# Side-chain replacements in a minibinder against a clostridial Cu-Zn superoxide dismutase

Target, superoxide dismutase [Cu-Zn] from Clostridia: MDNSCKKYDIQKVFSNYNPSKPDAYAKIQGGPLGPCIKGMVYLYQLDEGVYVKAYITGIPNKNNQTSSFHGFHIHEVGDCSVGNEKEPFMAAKSHYNPTKVEHPMHAGDLPPILSADGVGLLSTFSNRFTVDEIIGKSFIIHEGYDDFTSQPAGNAGARLACGLIVSNYM

Starting minibinder: MEIILRVTQSEEKAREIADLFRDFDVTMEPLGDDVSLIRVDFDPRREGVRIYRVLERVAREFGLSELIWRDPN

All structures and changes in binding described here were computed, and none was checked by experiment.

## 1. R45L, V49L, Y52H and D71G

Adding R45L, V49L, Y52H and D71G to the starting binder was predicted to weaken binding. On binder helix 2, Y52 had lain among target F69, P112, Y145, D146 and F148, hydrogen bonding to the D146 backbone. Histidine retained only F69, P112 and F148. In a binder loop, G71 lost the aspartate's salt bridge to target R128 and its backbone pairing with F125. L45 kept target P104 but not T149. These losses probably outweighed the closer fit of L49 against target Y145 and D147. The starting binder remained the template, the best design so far.

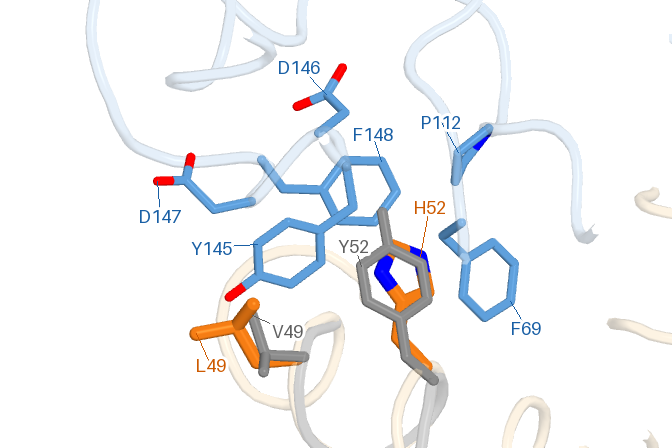
Y52H and V49L near target F69, P112 and Y145 to F148, with old side chains gray, new ones orange and target residues blue. Each close-up shows one of several predicted models, with close polar atoms joined by dashes; the text follows the consensus of the predictions, so the two can differ.

## 2. G48V and W69V

Given G48V and W69V, the design was expected to fall short of the template, and it had no reliable bound structure. On binder strand 4, W69 had covered target F69, P111, P112, L122 and T124, while its backbone paired with S123 and F125. Valine suits a strand but probably could not span that surface. It may also have been crowded at helix position 48, where glycine grazed target F148.

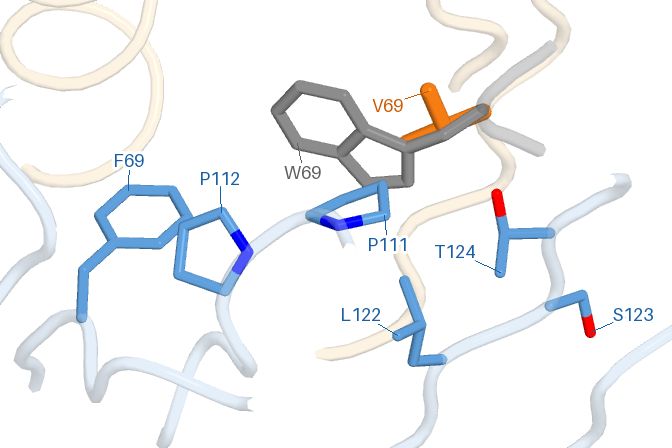
W69V with target F69, P111, P112 and L122 to T124.

## 3. Y52M and L55K

Y52M and L55K together rendered the modelled binder less potent, with its placement uncertain. Both original helix residues had touched target F69. Methionine gave up the tyrosine's ring and hydroxyl, while lysine brought a charge to a nonpolar contact. Either could have been responsible.

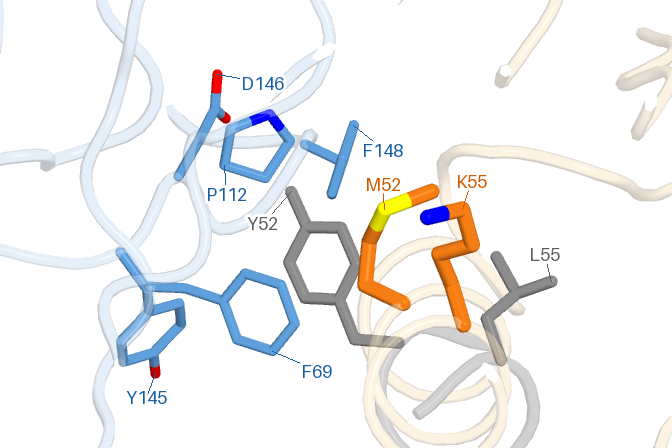
Y52M and L55K with target F69, P112, Y145, D146 and F148.

## 4. V49I, Y52W, L67F and D71S

Adding V49I, Y52W, L67F and D71S made predicted binding much weaker, and no dependable complex emerged. Binder V49 had only brushed target Y145 and D147, as had strand residue L67 the target's S123. Enlarging these along with Y52 may have overfilled the interface, and serine lacked the charge with which D71 had engaged target R128.

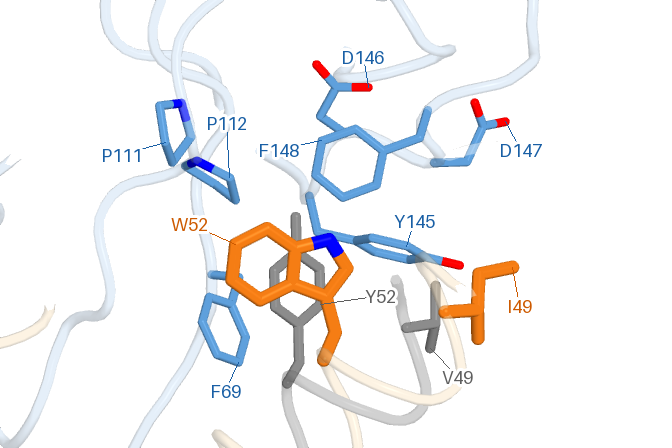
Y52W and V49I with target F69, P111, P112 and Y145 to F148.

## 5. L55E and R70I

With L55E and R70I, the design was expected to bind less well than the template. On strand 4, I70 settled against target Y8 and F125, where arginine had barely reached F125. E55, however, lost the leucine's contact with target F69, and helix neighbours R53 and E56 lost hydrogen bonds to the backbone of target T66 and S68. A carboxylate beside the phenyl ring plausibly cost more than isoleucine gained.

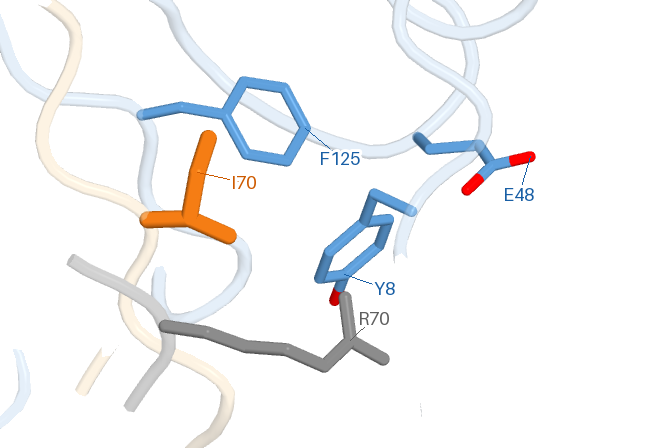
R70I with target Y8, E48 and F125.

## 6. Y52G and N73T

Y52G and N73T left the binder far less potent in the prediction, without a well-defined position on the target. The terminal N73 had only skimmed target M105, N127 and R128. Glycine at 52 was therefore the likelier cause, since it removed the side chain lying among target F69, P112, Y145 and F148, and it also tends to destabilize helices.

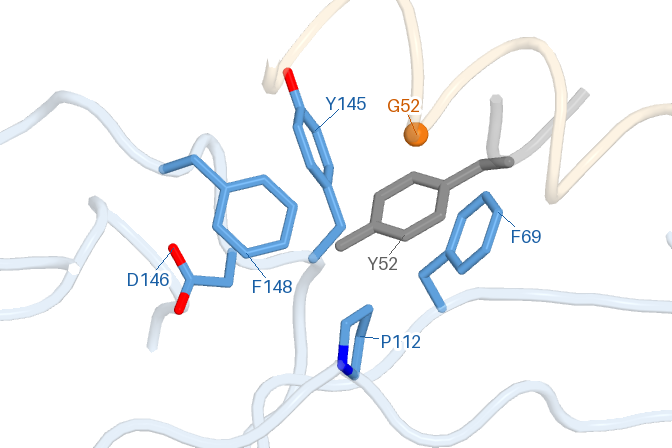
Y52G with target F69, P112, Y145, D146 and F148.

## 7. R53K and E56D

Introducing R53K and E56D was computed to loosen binding, and the bound arrangement was uncertain. From helix 2, R53 had hydrogen bonded to the backbone of target T66, and E56 to S67 and the S68 backbone. Both replacements conserved charge but shortened the side chain, suggesting that this target loop demanded a particular reach and geometry.

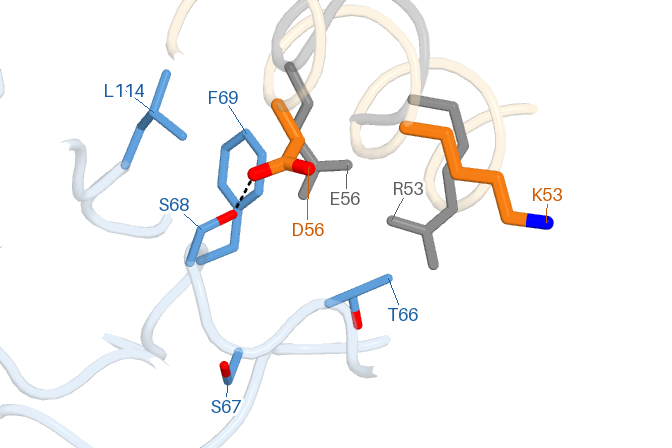
E56D and R53K with target T66 to F69 and L114.

## 8. I4T and P44L

Given I4T and P44L, the design was expected to surpass the template by a wide margin. On helix 2, P44 had touched target F148, whereas leucine reached both F148 and P104. Binder V49 also closed against target D147, although R45 lost T149 and W69 lost F69. Position 4, on strand 1, made no lasting target contact in either form. A nonpolar bridge between the two target rings was the likeliest explanation, though it was not tested alone. This design became the template.

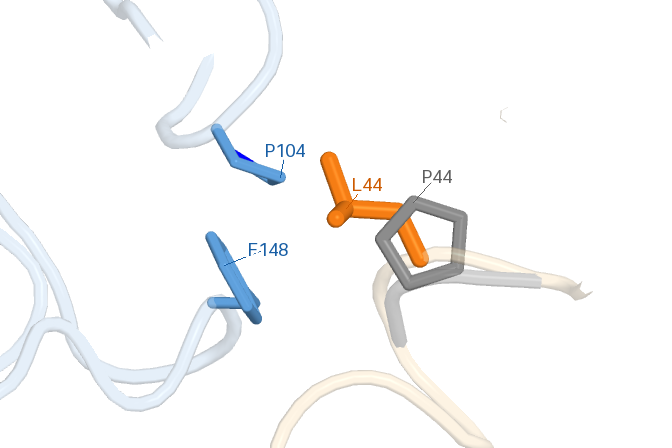
P44L with target P104 and F148.

## 9. Y52L and F62Y

Y52L and F62Y rendered the binder more potent in the prediction. L52 kept the tyrosine's contacts with target F69, P112, Y145 and F148 but lost D146, including the hydrogen bond. Binder W69 also slipped off target L122. Helix position 62 stayed clear of the target. The contacts did not explain the gain, but they suggested that a compact, helix-favoring hydrophobe could serve at 52 without a hydroxyl. Both replacements entered the template.

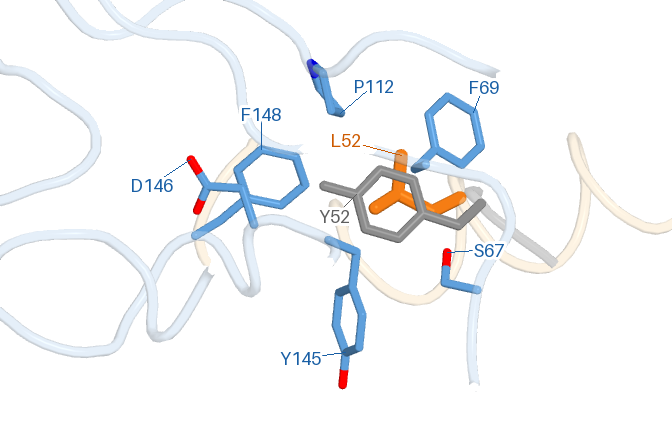
Y52L with target S67, F69, P112, Y145, D146 and F148.

## 10. L44M, L55F, E56M and L67F

Adding L44M, L55F, E56M and L67F was predicted to weaken binding greatly. M44 held target F148 but let go of P104, and M56 could not reproduce the glutamate's hydrogen bonds to target S67 and S68. F55 touched target F69, just as leucine had. F67 gained target L114, binder W69 regained L122, and binder E66 formed a salt bridge with target K53. These additions apparently could not offset the lost leucine bridge and polar bonds.

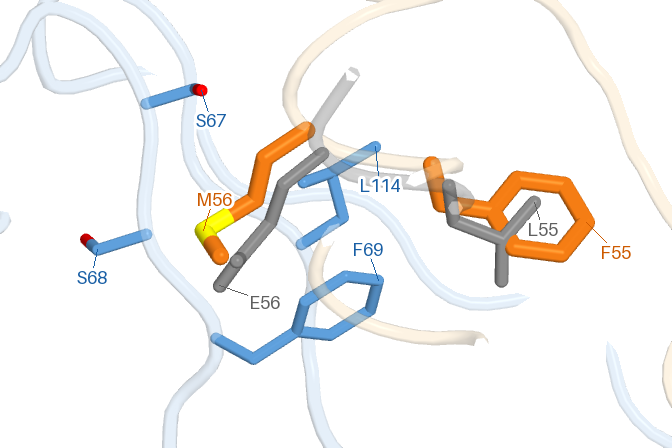
E56M and L55F with target S67, S68, F69 and L114.

## 11. G48L and E56W

With G48L and E56W, the design was expected to fall far short of the template, and it could not be placed reliably. Tryptophan put a bulky ring where a carboxylate had bonded to target S67 and S68. Leucine at 48, like valine earlier, may have lacked room beside target F148.

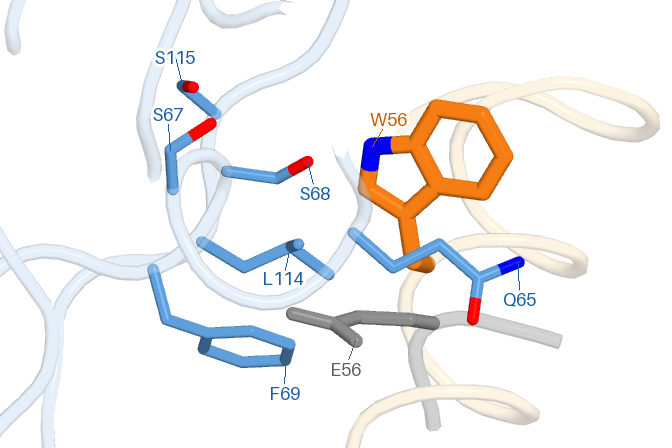
E56W with target Q65, S67, S68, F69, L114 and S115.

## 12. L52P, L55S, W69Q and D71M

L52P, L55S, W69Q and D71M made the modelled binder much less potent and left its binding mode unresolved. Proline probably distorted helix 2, while serine and glutamine removed nonpolar surface facing target F69 and P111 to P112, respectively. Methionine could supply neither the aspartate's salt bridge to target R128 nor a comparable hydrogen bond to S126.

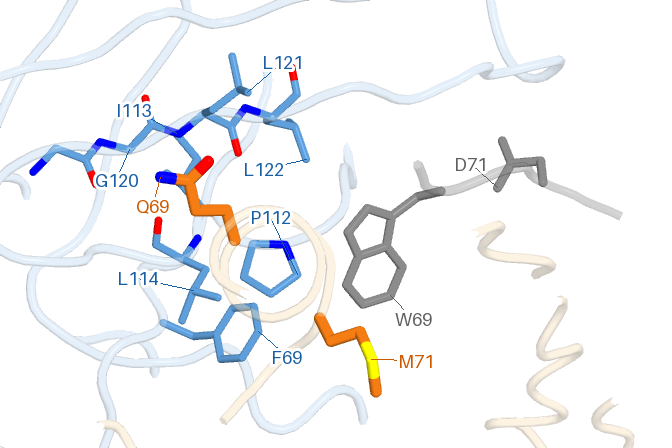
W69Q and D71M, with the variant superimposed on the template's pose and target F69, P112 to L114 and V119 to L122 drawn.

## 13. I3V, L5A, A18K and L64I

Adding I3V, L5A, A18K and L64I was predicted to tighten binding. Positions 3 and 5 on strand 1 and 18 on helix 1 had no persistent target contact before or after. In the loop preceding strand 4, L64 had touched target L114, but isoleucine met L121 instead. Binder L67 now lay against target F69 and L114, and binder E66 formed a salt bridge with target K53. The strand seemed better seated, although the distant replacements may have contributed through the fold. All were carried into the template.

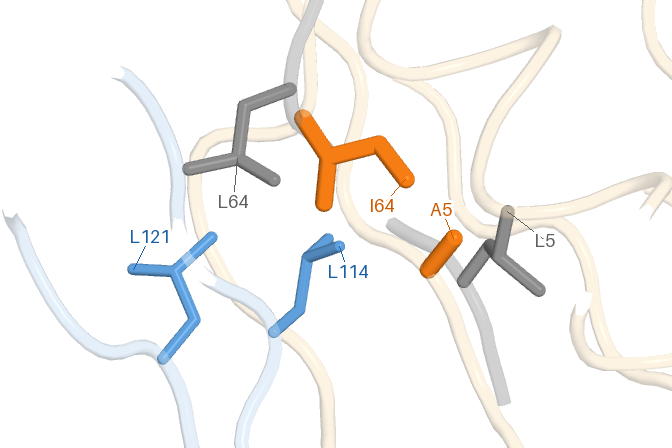
L64I and L5A, with target L114 and L121.

## 14. L52W and L67F

Given L52W and L67F, the design was expected to bind far less well than the template. W52 kept target F69, Y145 and F148 but exchanged P112 for S67. F67 kept target L114 while losing F69 and the backbone pairing with S123. Binder E66 gained contacts with target L121 and S123, but V49, R53 and I64 lost theirs with Y145, S67 and L121, respectively. The larger rings probably pushed the helix and strand out of position.

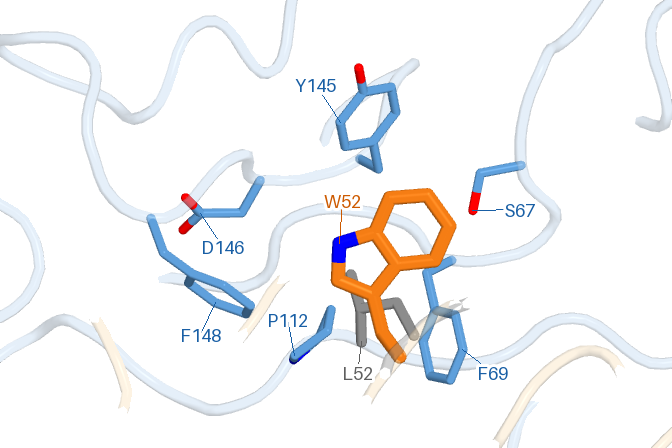
L52W with target S67, F69, P112, Y145, D146 and F148.

## 15. S65E and D71H

S65E and D71H lowered the binder's predicted potency. Strand position 65 remained peripheral, only grazing target L121 and, as glutamate, S15. D71 had hydrogen bonded to target F125, S126 and N127 and formed a salt bridge with R128. Histidine merely touched and hydrogen bonded to R128, and binder I68 lost target F125. A largely neutral ring seemed a poor substitute for the small carboxylate.

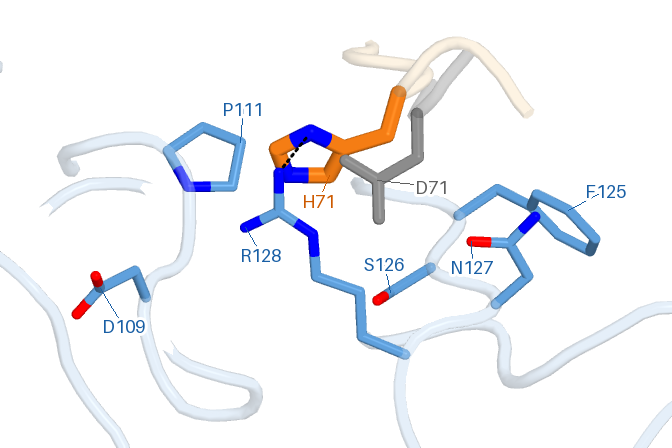
D71H with target D109, P111 and F125 to R128.

## 16. T8K, S65L, D71P and P72I

Adding T8K, S65L, D71P and P72I was computed to weaken binding. K8 on strand 1 stayed off the target, and L65 only brushed target S15 and L121. P71 rested against target F125 but, lacking both a backbone NH and a charge, kept none of the aspartate's polar bonds. I72 lost the backbone hydrogen bond from P72 to target N127, and hydrogen bonding by binder R53 and E56 shifted. The loosened tail was the probable cause.

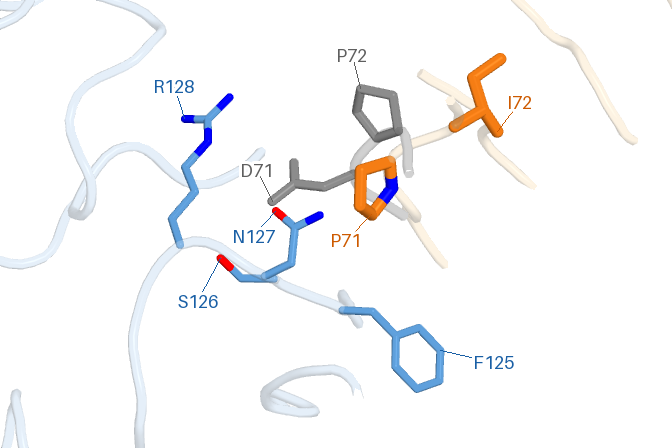
D71P and P72I with target F125 to R128.

## What the predictions favor

Design 13 was the best overall, with a confidently modelled interface and far stronger predicted binding than the start. It carried I3V, I4T, L5A, A18K, P44L, Y52L, F62Y and L64I.

Final minibinder: MEVTARVTQSEEKAREIKDLFRDFDVTMEPLGDDVSLIRVDFDLRREGVRILRVLERVAREYGISELIWRDPN

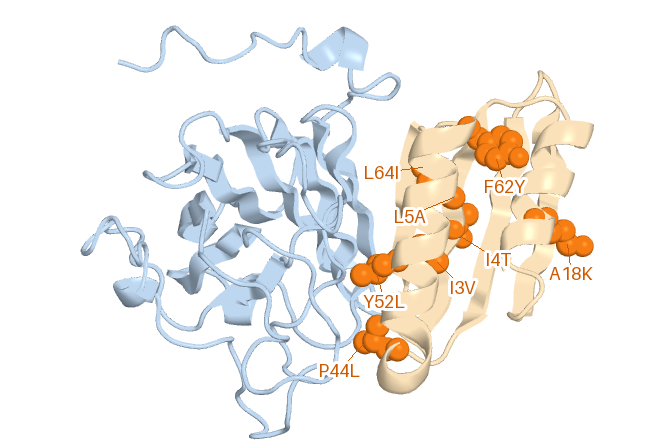
The final complex, with the target pale blue, the binder pale orange and side chains differing from the start as orange spheres.

Because replacements always came in groups, each preference was an inference. On binder helix 2, the predictions favored leucine at 44 to span target P104 and F148, at 52 among F69, P112, Y145 and F148, and at 55 against F69. They also favored retaining glycine at 48, and the long polar R53 and E56 for target T66 to S68.

Along strand 4 and its flanking loops, they favored backbone pairing with target S123 and F125, supported by binder I64 against L121, L67 against F69 and L114, and the broad ring of W69 over P111, P112 and T124. Acidic side chains at binder 66 and 71 complemented target K53 and R128, and binder P72 held N127 through its backbone.

The predictions argued against tryptophan, glycine or proline at binder position 52, phenylalanine at 67, charge at 55, and a shorter or nonpolar residue at 56. Every design that replaced G48, W69 or D71 also lost predicted affinity.